Biochemist: The target is a plasmid stabilization protein from Sphingobacteriaceae.

Target sequence: MEFEIIWTKKALTTFNDRIEYLQIHFNEKEIFHFTQRVSKTLNTIKYNPLIFRKSQILNNVYNGLIIKQVSVIYRVKDDSNLIELLAFIDNRQKPNKRLS

Starting binder: QDYFLRRLRNADSDGLLPAFFAIAKLRGGDVDRIFDEIGRALSPEQIRELRRALDRNPELRDDPTYRALRAAVEKAEQ

Where is the site?

Structural biologist: It spans two helices and a neighboring strand, with hydrophobic target residues such as Trp7, Leu12, Phe15 and Phe32 among charged ones. All structures and binding outcomes here are computed, with nothing measured experimentally.

Biochemist: What about Gly15 to Ser and Pro18 to Thr, in the binder's second helix?

Structural biologist: Predicted binding is stronger, making this the running best. Thr18 keeps proline's contacts with target Phe15 and Val38, trading Trp7 for Thr35. Ser15 only grazes target Ser39, where glycine made a backbone hydrogen bond. Replacing glycine and proline may steady the helix, but neither substitution is isolated.

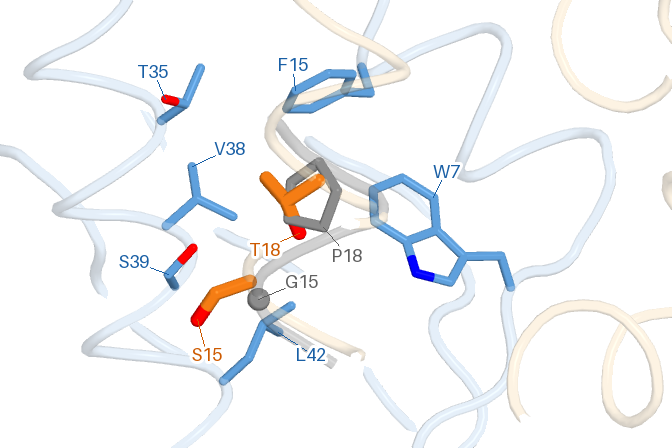
Pro18 to Thr and Gly15 to Ser near target Phe15, Thr35, Val38 and Ser39, with old side chains gray, new ones orange and target residues blue. These views use one predicted model apiece and draw its polar contacts as dashes; a bond that most other predictions lack is treated as absent in the text.

Biochemist: And Gly39 to Glu, in the third helix?

Structural biologist: The calculation favors it, so it is carried forward. Neither residue steadily touches the target; glutamate's greater helix propensity may help indirectly.

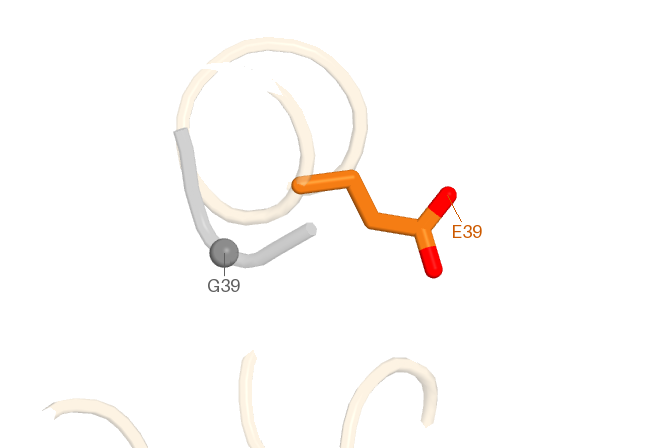
Gly39 to Glu, with no target residue close enough to draw.

Biochemist: Phe4 to Tyr, Ile23 to Val, Leu26 to Val and Arg56 to Gln?

Structural biologist: Predicted binding is much weaker. Tyr4 still meets target Phe32, but the shorter valines lose their contacts, including Leu26's with target Ile19, Ile31 and Phe32. Neutral Gln56, in the fourth helix, forfeits the salt bridge to target Glu4. Any of these could contribute.

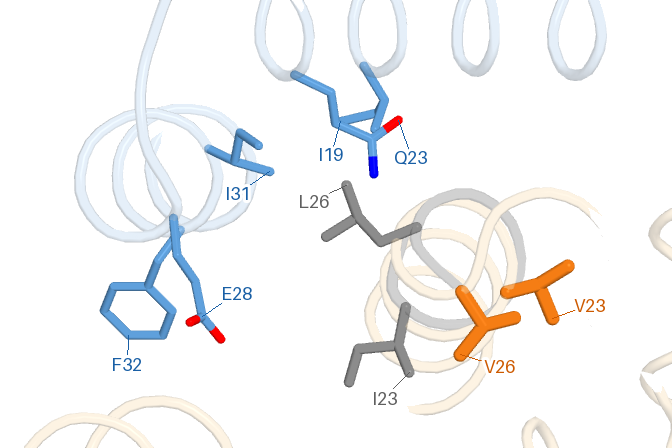
Leu26 to Val and Ile23 to Val near target Ile19, Ile31 and Phe32.

Biochemist: Arg7 to Phe, in the first helix?

Structural biologist: Predicted binding is essentially unchanged, so Arg7 stays. The ring lies against target Gln36 and Ser39, perhaps offsetting arginine's lost hydrogen bond to Gln36.

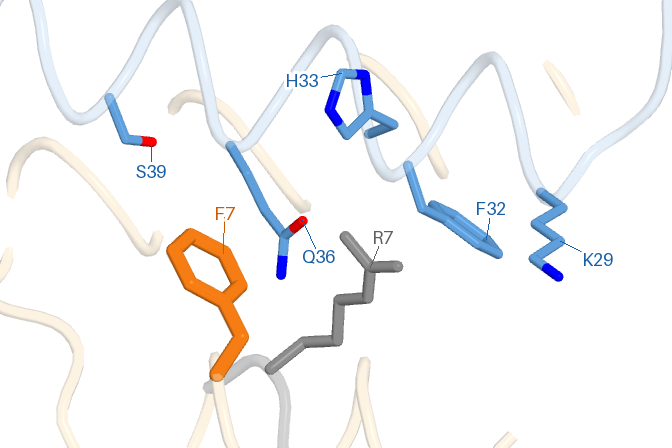
Arg7 to Phe near target Gln36 and Ser39.

Biochemist: Asp12 to Pro, Lys25 to Ala, Arg56 to His and Leu60 to Met?

Structural biologist: Together they are predicted to diminish binding sharply. Salt bridges from Asp12 to target Lys46 and from Arg56 to target Glu4 disappear. Ala25 no longer reaches target Asn16, nor Met60 target Lys9. Their separate costs are unknown.

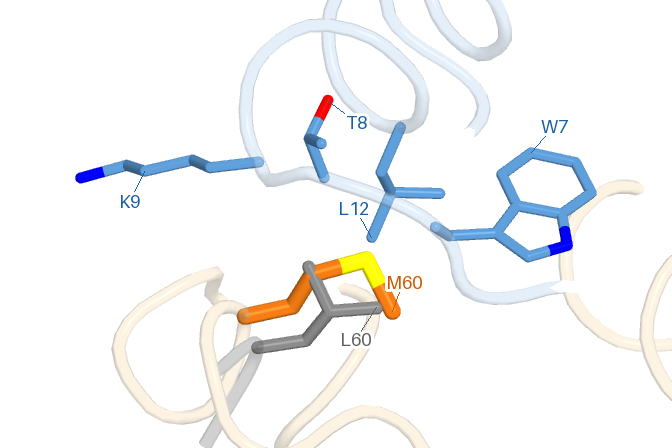
Leu60 to Met near target Trp7, Thr8, Lys9 and Leu12.

Biochemist: Tyr3 to Phe, Lys25 to Glu, Glu59 to Asp and Asp63 to Leu?

Structural biologist: The calculation is indifferent, and the running best stands. Phe3 gains target Lys29 and Phe32, and Leu63 extends from target Leu12 to Lys9 and Thr13. Glu25, however, brings negative charge near target Glu20, possibly cancelling those gains. Asp59 remains peripheral.

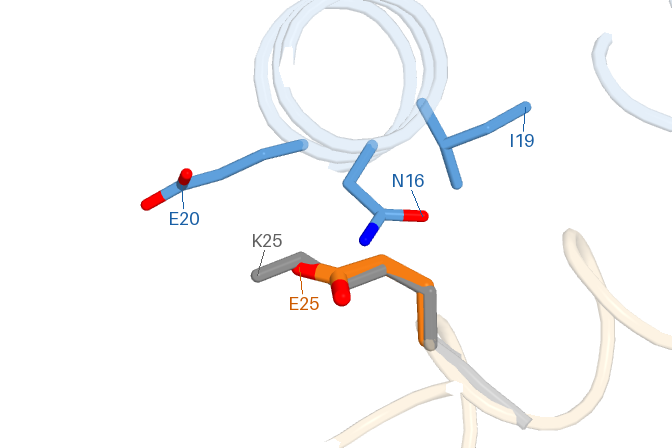
Lys25 to Glu near target Asn16, Ile19 and Glu20.

Biochemist: Arg27 to Lys and Asn57 to Asp?

Structural biologist: This design is strongly disfavored by the calculation. Lysine, though positive, loses arginine's salt bridge to target Glu28. Loop residue Asp57 keeps the hydrogen bond to target Trp7's backbone but puts a charge beside its ring. Either could be costly.

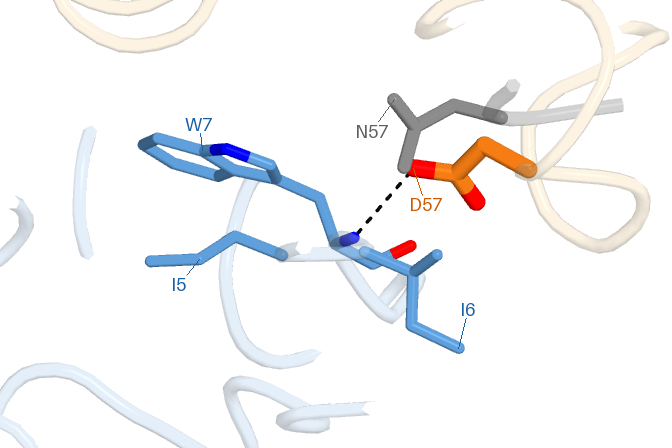
Asn57 to Asp near target Ile5, Ile6 and Trp7.

Biochemist: Ser15 to Ala and Asp63 to Asn?

Structural biologist: Predicted binding is weaker. Ala15 still skims target Ser39 and Asn63 still meets target Leu12, so local contacts explain little. Elsewhere, binder Asp12 loses its salt bridge while Lys25 gains one.

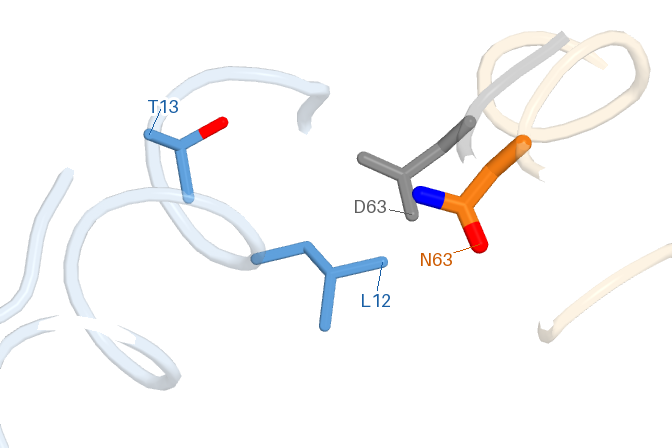
Asp63 to Asn near target Leu12 and Thr13.

Biochemist: Leu26 to Phe, Arg27 to Asn, Arg56 to Phe and Leu60 to Phe?

Structural biologist: They are predicted to diminish binding greatly. The placement is too uncertain to read contacts, but removing both arginines sacrifices the partners of target Glu28 and Glu4, and the rings may crowd the interface.

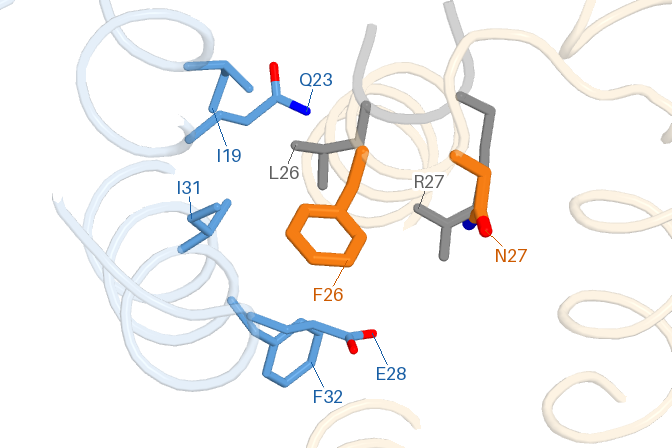
Leu26 to Phe and Arg27 to Asn, with target Ile19, Glu28 and Phe32.

Biochemist: Thr18 to Phe on its own?

Structural biologist: Predicted binding is far weaker. The ring adds target Trp7, Ser39 and Leu42 to threonine's contacts, yet binder Phe21, Ala22 and Ile23 each lose one. This spot probably suits something compact, with bulk displacing the helix.

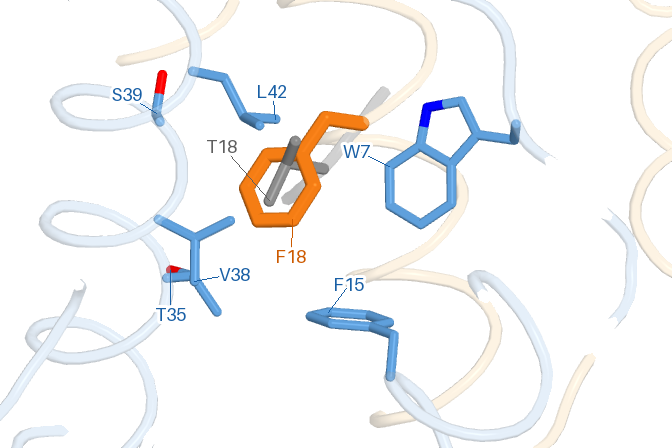
Thr18 to Phe among target Trp7, Phe15, Val38 and Leu42.

Biochemist: Leu60 to Ile, in the loop after the fourth helix?

Structural biologist: Predicted binding holds steady, and leucine stays. These similarly sized hydrophobic residues both cover target Trp7, Thr8, Lys9 and Leu12.

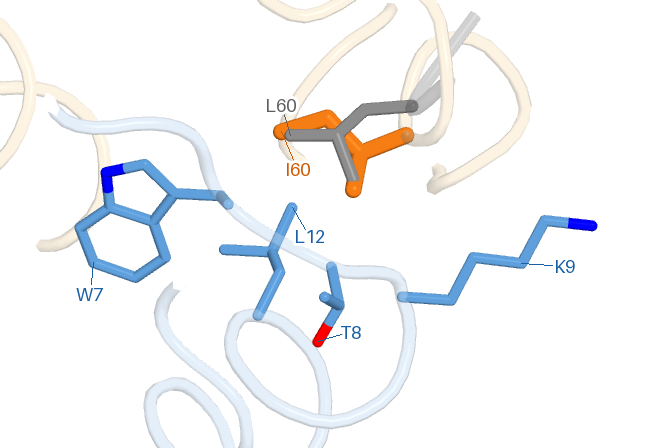
Leu60 to Ile near target Trp7, Thr8, Lys9 and Leu12.

Biochemist: Arg7 to Phe, Leu26 to Ala, Glu37 to Tyr and Asp63 to Ile?

Structural biologist: The combination is predicted to boost binding and becomes the running best. Phe7 again meets target Gln36 and Ser39. Ala26 exchanges leucine's broad packing for a backbone hydrogen bond to target Gln23. Tyr37 reaches target Phe32, where glutamate had no steady contact, and Ile63 adds target Lys9 to Leu12. Nonpolar surface plausibly suits these patches, though credit cannot be assigned, and Phe7 alone made no difference earlier.

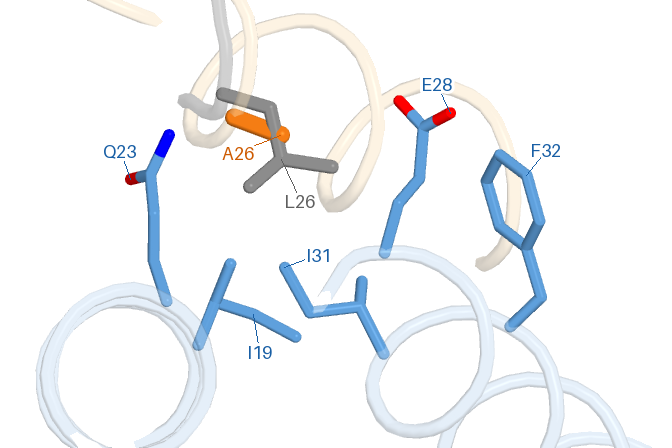
Leu26 to Ala near target Ile19, Gln23, Ile31 and Phe32.

Biochemist: Asp12 to Asn, in the first loop?

Structural biologist: The calculation shows no real preference, so Asp12 remains. A hydrogen bond to target Asn43 replaces the salt bridge to target Lys46, suggesting that bridge is replaceable.

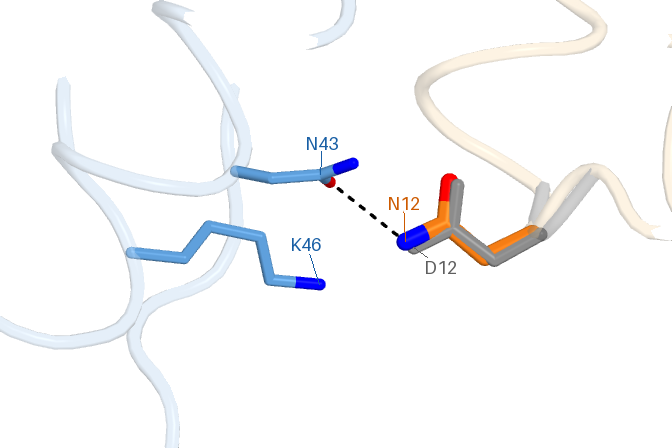
Asp12 to Asn near target Asn43 and Lys46.

Biochemist: Phe21 to Tyr, in the second helix?

Structural biologist: Predicted binding becomes much weaker. Phenylalanine nestles against target Trp7, Leu12 and Phe15. Tyrosine gains a hydrogen bond to target Asn16 but loses Trp7, so accommodating the hydroxyl probably pulls the ring from its hydrophobic seat.

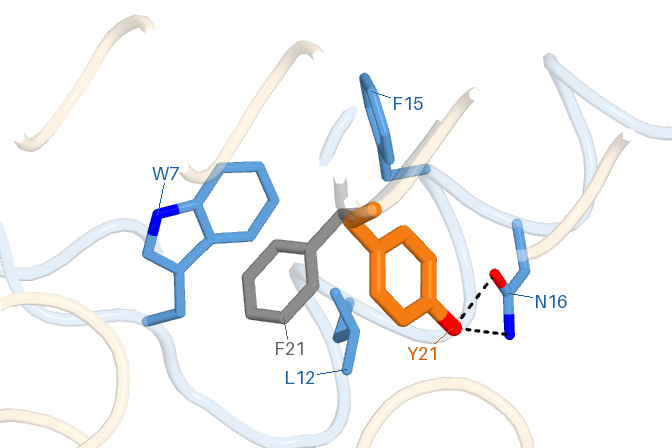
Phe21 to Tyr among target Trp7, Leu12, Phe15 and Asn16.

Biochemist: Ser15 to Gly, Leu17 to Ile, Lys25 to Pro and Ile63 to Ser?

Structural biologist: The calculation disfavors them. Gly15 lacks the hydrogen bond serine now makes to target Ser39. Pro25 loses target Asn16, Ile19 and the Glu20 salt bridge, and may distort the helix. Small Ser63 hardly reaches target Leu12, while position 17 stays marginal.

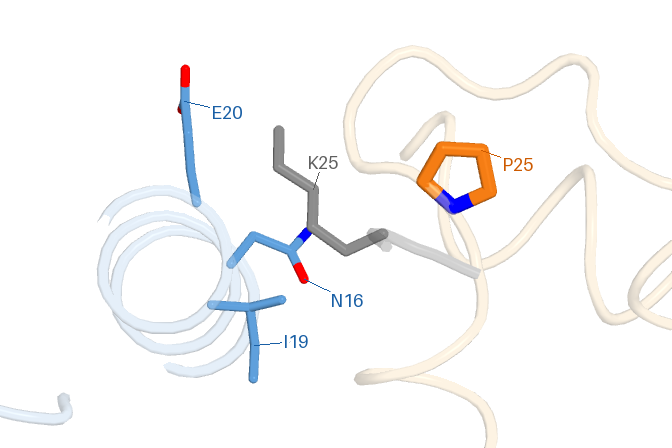
Lys25 to Pro near target Asn16, Ile19 and Glu20.

Biochemist: Phe4 to Leu with Phe21 to Tyr?

Structural biologist: Again, predicted binding is far weaker. Leu4 keeps target Phe32 but loses Thr35 and Gln36, and Tyr21 repeats its exchange of target Trp7 for Asn16. Tyr21 alone was very costly, so Leu4's share is unclear.

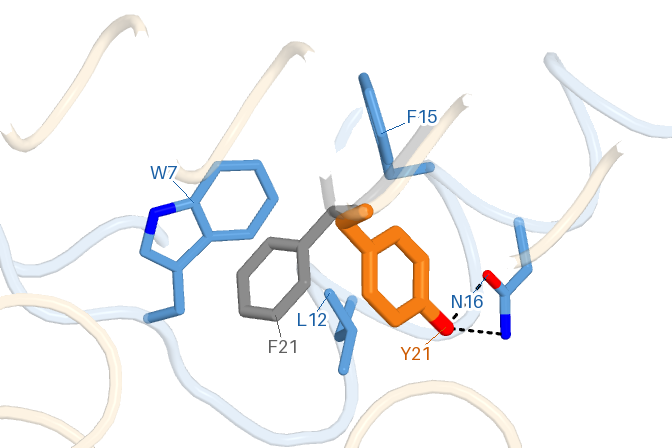
Phe21 to Tyr beside target Trp7, Leu12, Phe15 and Asn16.

Biochemist: Asp14 to Leu, Ser15 to Asn, Lys25 to Tyr and Tyr66 to Gln?

Structural biologist: These are predicted to diminish binding. Leu14 gains target Leu42 and Asn43, Asn15 shifts its hydrogen bond from target Ser39 to Asn43, and Gln66 meets target Leu12 more fully. But Tyr25 replaces the salt bridge to target Glu20 with a hydrogen bond, and both bridges to target Lys46 vanish. Lost charge pairing may outweigh the added packing.

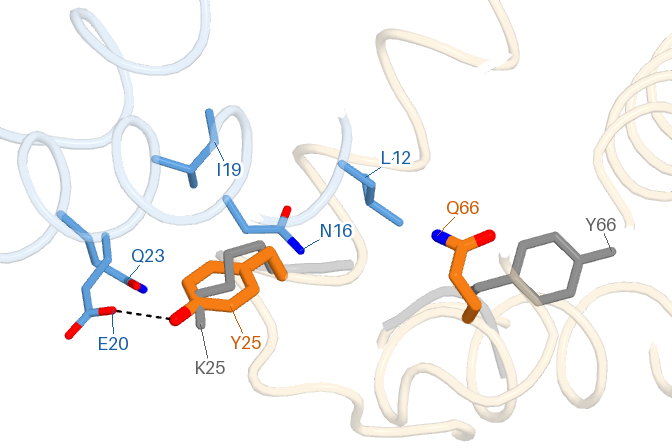
Lys25 to Tyr and Tyr66 to Gln near target Leu12, Asn16 and Glu20.

Biochemist: Which design is best overall?

Structural biologist: The one combining Ser15, Thr18 and Glu39 with Phe7, Ala26, Tyr37 and Ile63. Its predicted binding is much stronger than the starting binder's, with a confidently modelled interface.

Final binder: QDYFLRFLRNADSDSLLTAFFAIAKARGGDVDRIFDYIERALSPEQIRELRRALDRNPELRDIPTYRALRAAVEKAEQ

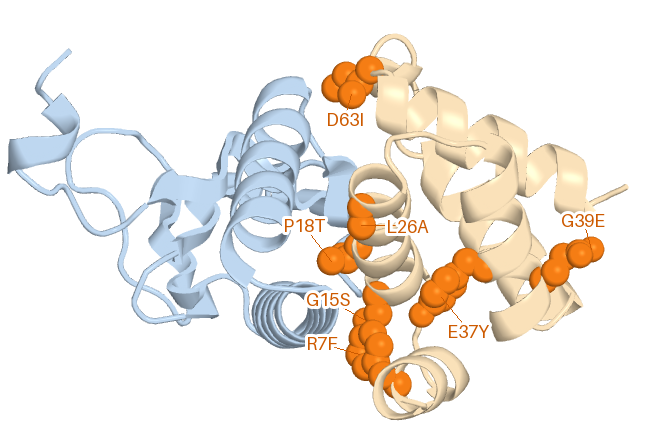
The final complex, with target pale blue, binder pale orange and substituted side chains as orange spheres.

Biochemist: What does this target want from a binder?

Structural biologist: The predictions favor a hydrophobic center: binder Phe21 against target Trp7, Leu12 and Phe15, compact Thr18 beside target Val38, and leucine or isoleucine at 60. The favored design also has aromatic Phe4 and Tyr37 on target Phe32, and Ile63 on target Leu12.

Around that center, it pairs binder Arg56 with target Glu4, Arg27 with Glu28, Lys25 with Glu20 and Asp14 with Lys46, although these were only changed in combinations. Every design replacing either arginine has much weaker predicted binding, whereas position 12 tolerates asparagine. The clearest things to avoid are a bulky ring at 18 and an added hydroxyl at 21, both strongly disfavored despite making new contacts.